# Designing a minibinder for Avd

The target is the bacterial diversity-generating retroelement protein Avd: MSNKEIKIIPVLYDLILWYSPKISQYPKKFKYTIGDRITNSMLEILETVIEAKYSSDQKSDFLRKANLHLEKLRFLVRLSKDLQCISIKSFEYAANKINEIGRMIGGWEKYSRQKENGQKI

The starting binder is: MEEEEEEEEEEEEFLEIIESFLERAKRELKKMKNPEHRKIVLKLFQKVLEIILKVAKRYGGGREDLQEELEDQLEAFKKFAKEEEEEEEQ

Folding the sequences together gives this model.
Amino acid sequence: MSNKEIKIIPVLYDLILWYSPKISQYPKKFKYTIGDRITNSMLEILETVIEAKYSSDQKSDFLRKANLHLEKLRFLVRLSKDLQCISIKSFEYAANKINEIGRMIGGWEKYSRQKENGQKI
Amino acid sequence: MEEEEEEEEEEEEFLEIIESFLERAKRELKKMKNPEHRKIVLKLFQKVLEIILKVAKRYGGGREDLQEELEDQLEAFKKFAKEEEEEEEQ
């Protein structure tokens, strides 16, 4: 019944597939600095979300880590717009996807924390 | 019993999601005409698969068929990447 918690992965894949070609087109001075950090942030979110999938009793901890990586990604995407590495339209799309992922992480984290703290109701 | 069936269904859904990602990734790579841009995106997608395999091996517990399928997909993707690189050098 509550085994539907792993819907974040398709949305994250959508973002990875969409954003990767844009990183490849960053100006060279930003591609291997800011671009690499964006890549690493997306991979860190993916890794921690999958770790949460497999965790039996620490899902909320992994999901809080995923949320910290998501905030780093949000900052780097805004920085990319400010440095004109991506258009305003691309920034808005990425920000909306980041917000969608954030709502999913937050909901799953809250559910997992309540389940892990079952004695407190 | 019901928990075991739900776990099997979740793992099958996870595998389908990964397969869908790989097909979409190959389609996106074929649309890219700049070989240096394609190489960057190829390496990124390869890292995605490596992360999935790493976590499945570390935490996946006992699903050797899942791990073997993921390893096969990673090797096939590496062969795909090498063939794309060699074609463009010719």
């Amino acid at each position: 019944m509550s085994n539907k918690e792993i819907k974040i992965i398709p949305v994250l894949y959508d973002l990875i597939l969409w954003y990767s070609p844009k990183i490849s087109q960053y100006p060279k001075k930003f591609k291997y600095t800011i671009g690499d950090r964006i890549t690493n942030s997306m991979l860190e979110i993916l890794e921690t979300v999958i770790e949460a999938k497999y965790s039996s009793d620490q899902k909320s901890d992994f999901l809080r880590k995923a949320n910290l990586h998501l905030e780093k990604l949000r900052f780097l995407v805004r920085l990319s717009k400010d440095l004109q590495c991506i258009s305003i339209k691309s920034f808005e799309y990425a920000a909306n996807k980041i917000n969608e992922i954030g709502r999913m992480i937050g909901g799953w984290e809250k559910y997992s924390r309540q389940k892990e703290n079952g004695q407190k109701i | 019993m019901e928990e075991e069936e739900e776990e099997e269904e979740e793992e099958e859904e996870f595998l389908e999601i990964i397969e869908s990602f790989l097909e979409r990734a190959k389609r996106e790579l074929k649309k890219m005409k700049n070989p240096e841009h394609r190489k960057i995106v190829l390496k990124l997608f390869q890292k995605v698969l490596e992360i999935i395999l790493k976590v499945a091996k570390r935490y996946g517990g006992g699903r050797e068929d899942l791990q073997e399928e993921l390893e096969d997909q990673l090797e096939a993707f590496k062969k795909f990447a090498k063939e794309e690189e060699e074609e463009e050098e010719q």

Every structure here, and every gain, loss or lack of change in binding, is computed rather than measured.

## Mutant 1

What does Glu10Leu/Phe21Ala/Ile40Ala/Val48Ile do to the starting binder, our first parent?

Prediction: The modelled interaction gets weaker. Ala21 loses the target's Leu17, and Ala40 gives up packing against its Ser24 and Lys31. These losses may outweigh Ile48 reaching the target's Tyr13 and Leu10 removing a like charge near its Glu5. The parent stays.

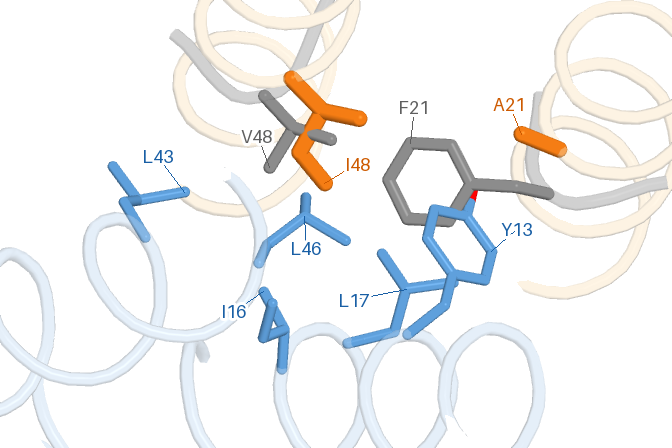
Val48Ile and Phe21Ala near target Tyr13, Ile16, Leu17 and Leu46, with old side chains gray, new ones orange and target residues blue. The close-ups each come from a single predicted structure, whose polar contacts are dashed; only those that persist from model to model count as bonds in the text.

## Mutant 2

How does Glu10Lys/Leu44His/Val48Asp/Lys54Arg compare with the parent?

Prediction: The modelled interaction is much weaker, and no reliable pose emerges. In the parent, Val48 lies against the target's Ile16 and Leu46, and Leu44 against its Ser20 and Thr39. Burying a charged aspartate among hydrophobic side chains is a plausible cause, though not an isolated one.

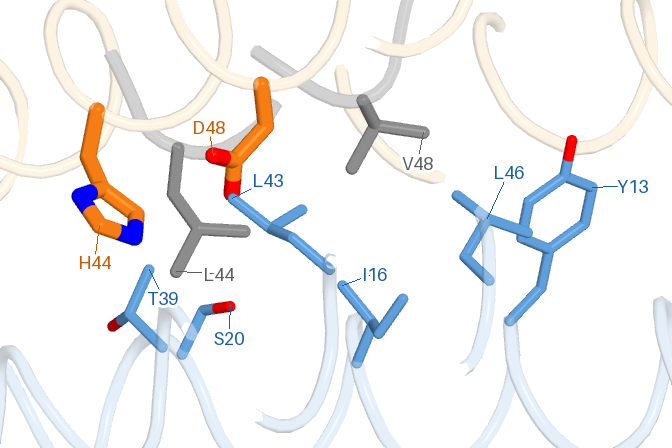
Val48Asp and Leu44His laid onto the parent's pose, near target Ile16, Ser20, Thr39 and Leu46.

## Mutant 3

What follows from Arg24Lys/Phe45Met/Lys54His/Tyr59His?

Prediction: A weaker modelled interaction results. Lys24 keeps the salt bridge to the target's Asp14, but His54 loses the one to Glu47. Met45 trades the target's Leu17 and Ser20 for Tyr13, and His59 retains Tyr54 but not Glu51. Several small losses probably add up.

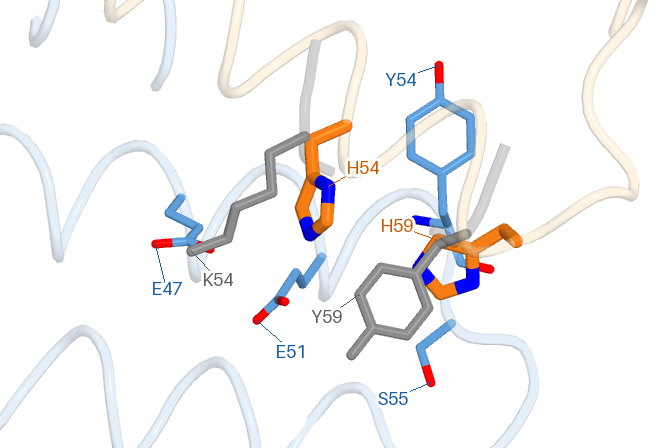
Tyr59His and Lys54His near target Glu47, Glu51 and Tyr54.

## Mutant 4

What is the effect of Arg24His/Phe45Ile/Lys54Ala/Arg58Tyr?

Prediction: The modelled interaction weakens sharply, leaving the binder's placement uncertain. The replacements remove the side chains that form salt bridges with the target's Asp14 and Glu47, along with the ring resting on its Leu17. Any of these could contribute.

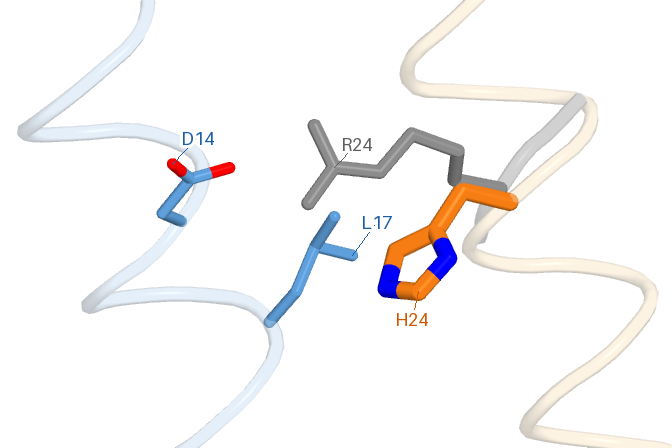
Arg24His laid onto the parent's pose, near target Asp14 and Leu17.

## Mutant 5

How does Phe45Trp fare on its own?

Prediction: It weakens the modelled interaction. In the binder's second helix, Trp45 packs against the target's Tyr13 and Leu17, where phenylalanine met Leu17 and Ser20. The binder's Ile17, Phe21 and Leu44 each lose a packing partner, suggesting that the larger ring disturbs the surrounding fit.

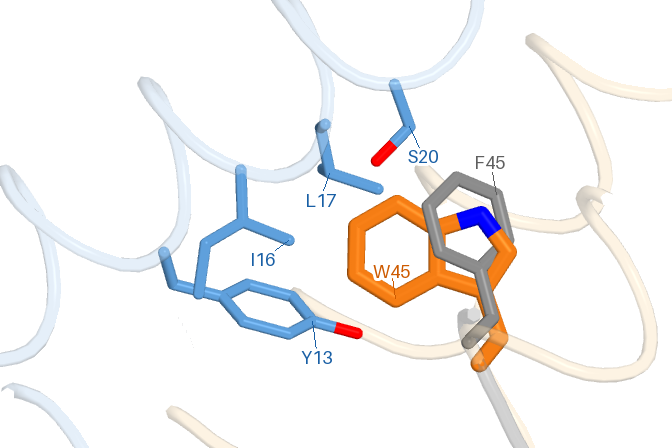
Phe45Trp near target Tyr13, Ile16, Leu17 and Ser20.

## Mutant 6

What happens with Phe14Tyr/Ser20Asp?

Prediction: The modelled interaction gets much stronger, and this mutant becomes the parent. In the first helix, Tyr14 keeps the ring's contacts with the target's Ile9 and Lys53 and adds Ile6. The binder's Phe45 also gains the target's Ile16. Binder position 20 makes no lasting contact before or after. Better packing is a reasonable explanation, but neither replacement is tested alone.

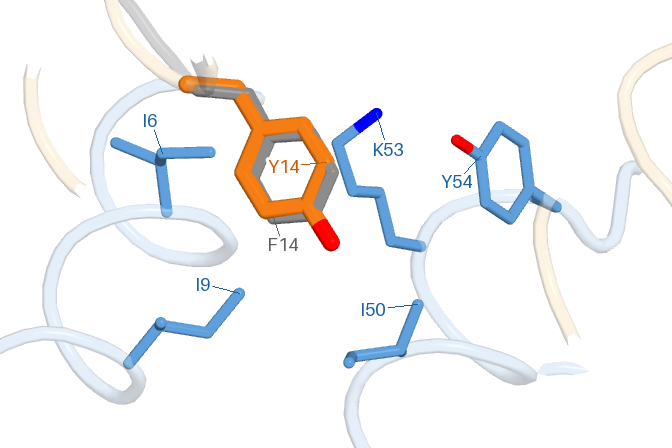
Phe14Tyr near target Ile6, Ile9, Ile50, Lys53 and Tyr54.

## Mutant 7

What does the single replacement Leu44Val do?

Prediction: It strengthens the modelled interaction and is carried forward. Val44 still touches the target's Thr39 but leaves Ser20, while the binder's Val41, about a turn away, gains the target's Pro21. The shorter hydrophobic side chain may let the second helix settle more comfortably.

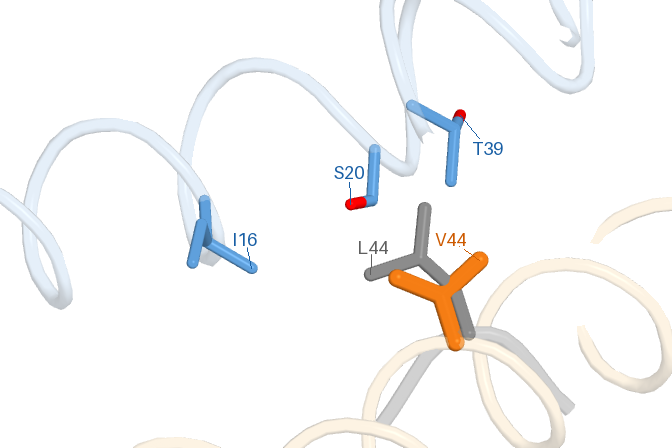
Leu44Val near target Ile16, Ser20 and Thr39.

## Mutant 8

How does the parent respond to Glu10Gln/Arg24Lys/Val48Leu/Val55Leu?

Prediction: Its modelled interaction becomes far weaker. Gln10 loses a hydrogen bond to the target's Ser2, while Lys24 preserves arginine's contacts. Leu48 adds the target's Leu43, but Leu55 exchanges Glu51 and Tyr54 for Glu47. The longer leucines may fit poorly where valines sat.

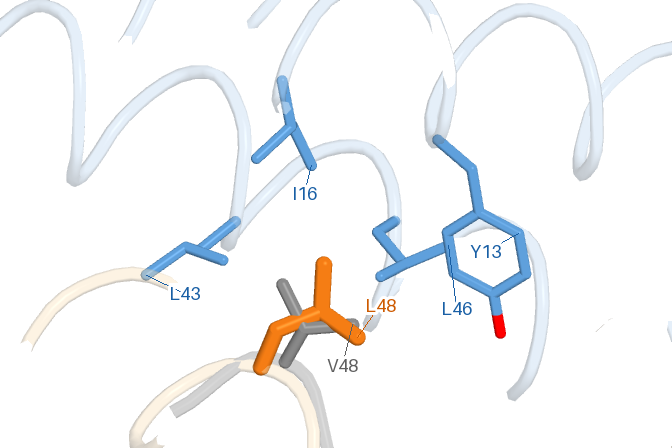
Val48Leu near target Tyr13, Ile16, Leu43 and Leu46.

## Mutant 9

What comes of Ile17Leu/Val48Ile?

Prediction: The modelled interaction loses a great deal of strength. Leu17 keeps the target's Pro10 but loses Ile6 and Tyr13, and Ile48 also loses Tyr13. The binder's Phe21 and Phe45 each shed a hydrophobic contact. Even conservative replacements can apparently unsettle this cluster, though their separate effects are unknown.

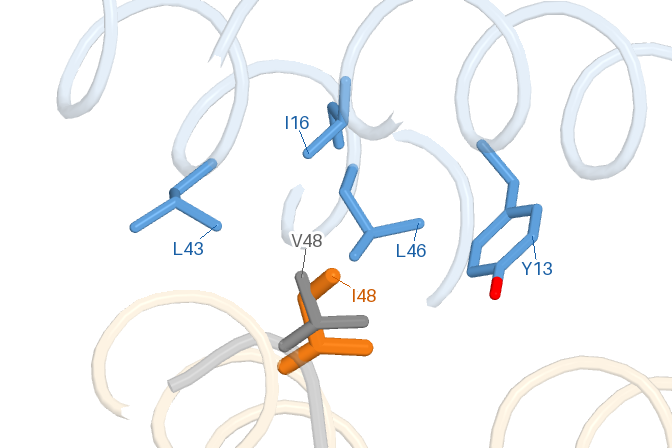
Val48Ile near target Tyr13, Ile16, Leu43 and Leu46.

## Mutant 10

Where does Glu10Tyr/Met32Thr/His37Leu/Val55Lys lead?

Prediction: It gives a much weaker modelled interaction, with no dependable pose. Leucine cannot reproduce the side-chain hydrogen bond from the binder's His37 to the backbone of the target's Ser24. Lys55 brings a long, charged side chain where valine packed against the target's Ile50, Glu51 and Tyr54. Both are possible causes.

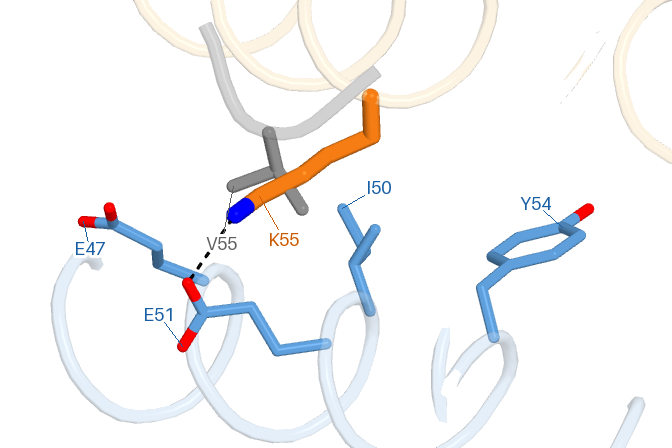
Val55Lys near target Glu47, Ile50, Glu51 and Tyr54.

## Mutant 11

How does Ile17Leu/Ile51Val/Lys54Arg/Leu66Tyr perform?

Prediction: The modelled interaction grows stronger, making this the new parent. Leu17 holds the target's Ile6 and Pro10, Val51 moves from Leu43 to Leu46, and Arg54 maintains the salt bridge to Glu47. Tyr66, like leucine, only grazes the target. The binder's Tyr14 gains a hydrogen bond to the target's Glu5, and its Ile52 reaches Ile50.

No single replacement can take the credit. Ile17Leu and Lys54Arg both appear in earlier, weaker mutants, so the accompanying changes seem to matter.

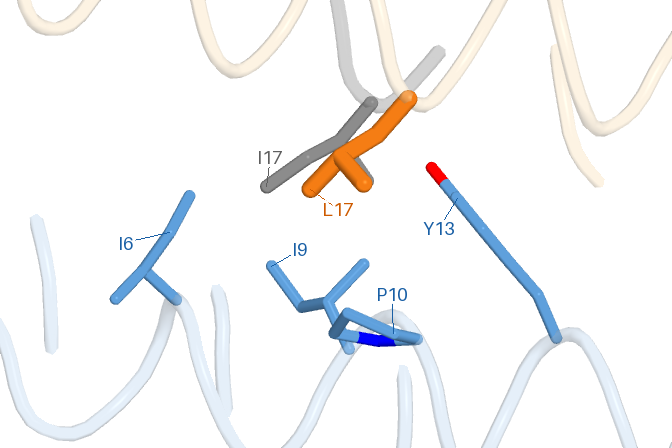
Ile17Leu near target Ile6, Ile9, Pro10 and Tyr13.

## Mutant 12

What does Ile40Ala/Val41Ala/Gly61Val/Gly62Ser change?

Prediction: The modelled interaction gets far weaker. The alanines are too short to maintain packing on the target's Ser20, Pro21, Ser24, Lys31 and Tyr32. The pose shifts, and the binder's Tyr14 loses the target's Glu5 and Ile6. Replacing the two flexible glycines may also strain the binder's loop.

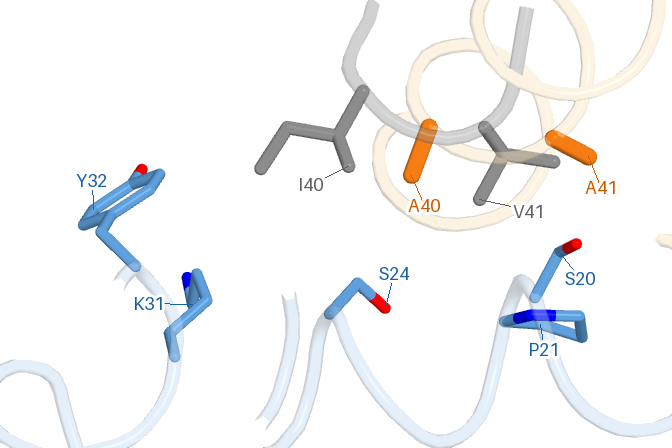
Ile40Ala and Val41Ala near target Ser20, Pro21, Ser24, Lys31 and Tyr32.

## Mutant 13

How does Phe21Ala/Arg58Lys compare with the parent?

Prediction: This pair greatly weakens the modelled interaction. Ala21 forms a backbone hydrogen bond to the target's Tyr13 but no longer covers Leu17. Lys58 loses arginine's salt bridges to the target's Glu47 and Glu51. Although the charge is conserved, arginine's broader tip is probably better at spanning both acids.

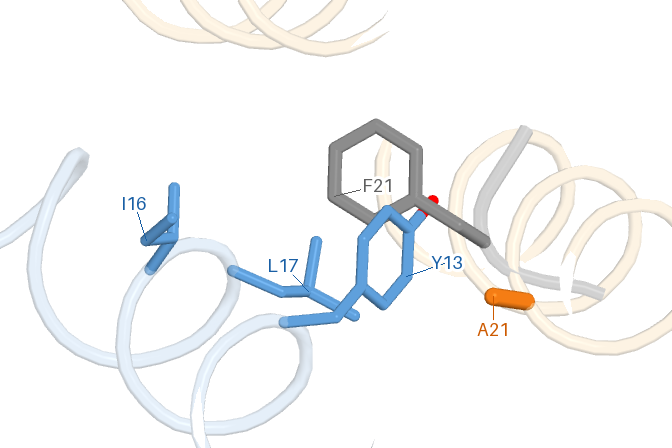
Phe21Ala near target Tyr13, Ile16 and Leu17.

## Mutant 14

What is the result of Ile18Met/Phe21Gly/Glu28Ser/Arg54Ala?

Prediction: The modelled interaction weakens. Gly21 has no ring to pack on the target's Tyr13 and Leu17, and Ala54 cannot pair with its Glu47. Met18 remains marginal. As the pose shifts, Ser28 meets the target's Leu17 and the binder's Glu13 pairs with the target's Lys53, which may partly compensate.

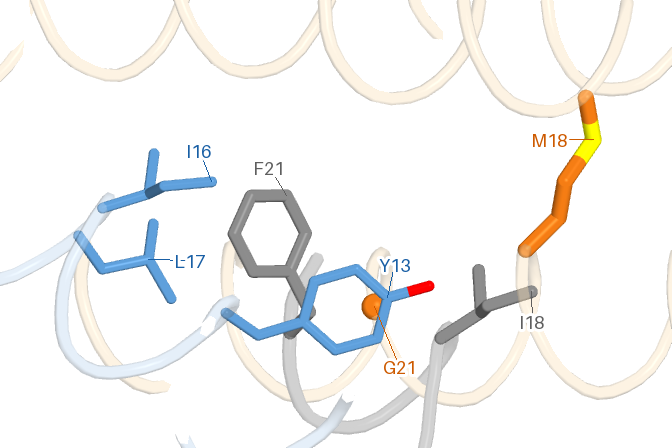
Phe21Gly and Ile18Met near target Tyr13, Ile16 and Leu17.

## Mutant 15

What does Phe45Gln do by itself?

Prediction: It makes the modelled interaction much weaker. Gln45 gains a hydrogen bond to the target's Tyr13 but abandons packing on Ile16, Leu17 and Ser20, and the pose moves. One polar contact seems a poor substitute for a ring on this largely hydrophobic patch.

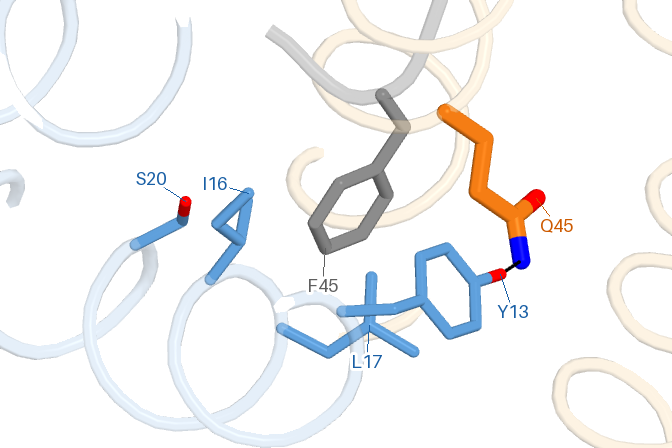
Phe45Gln near target Tyr13, Ile16, Leu17 and Ser20.

## Mutant 16

How does Tyr14Pro/Phe21Trp/Arg54Leu/Tyr59Phe fare?

Prediction: The modelled interaction is far weaker. Pro14 leaves the target's Glu5, Ile6 and Ile9 for Ile50 and Tyr54, and may distort the first helix. Leu54 loses the salt bridge to the target's Glu47, and Phe59 the hydrogen bond to Glu51. Trp21 keeps its packing partners, so the other replacements are likelier causes.

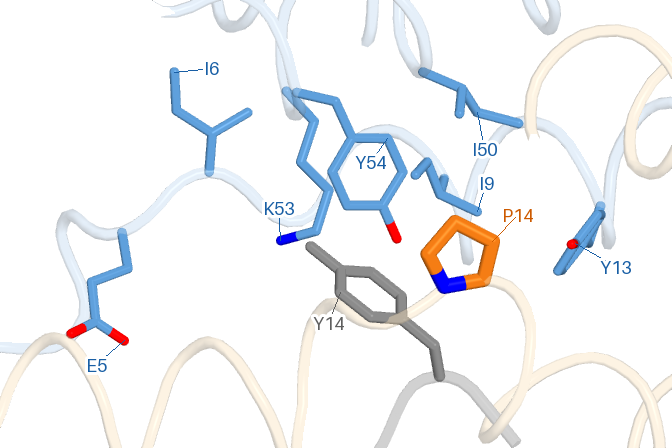
Tyr14Pro near target Glu5, Ile6, Ile9, Tyr13, Lys53 and Tyr54.

## The final design

Mutant 11 is the best overall, with a confidently modelled interface and a much stronger predicted interaction than the start. It carries Phe14Tyr/Ile17Leu/Ser20Asp/Leu44Val/Ile51Val/Lys54Arg/Leu66Tyr.

Its sequence is: MEEEEEEEEEEEEYLELIEDFLERAKRELKKMKNPEHRKIVLKVFQKVLEVILRVAKRYGGGREDYQEELEDQLEAFKKFAKEEEEEEEQ

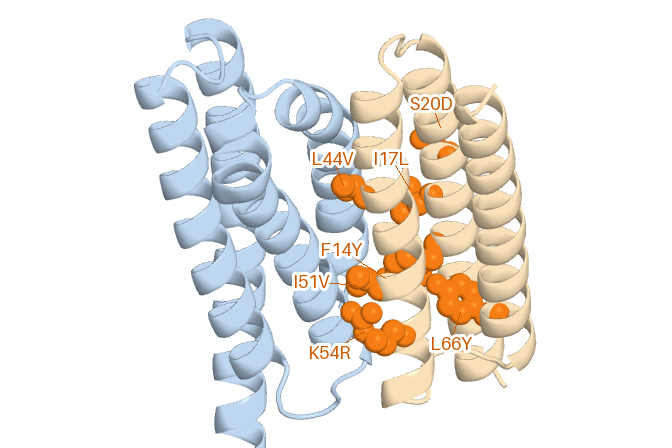
The final complex, with the target pale blue, the binder pale orange and side chains that differ from the start as orange spheres.

## What Avd wants from a binder

The predictions favor closely fitted hydrophobic side chains over the target's Tyr13, Ile16 and Leu17. The clearest evidence comes from single replacements: binder position 45 prefers phenylalanine to tryptophan or glutamine, and position 44, against the target's Thr39, prefers valine to leucine.

The remaining preferences are inferred from combined replacements. They include the binder's Phe21 and Val48 on that same hydrophobic patch, Tyr14 and Leu17 near the target's Ile6, and Val51 and Val55 along the target's helix from Leu46 to Tyr54. The binder's Ile40 and Val41 supply bulk against the target's Ser20, Pro21 and Ser24.

Around this packing, the predictions favor arginines at binder positions 24, 54 and 58, facing the target's Asp14, Glu47 and Glu51. Hydrogen bonds from the binder's Tyr14, His37 and Tyr59 complete the pattern.

They disfavor charged or polar side chains in the hydrophobic center, larger ones where valine fits, alanine or glycine at binder positions 21, 40 and 41, and proline at position 14.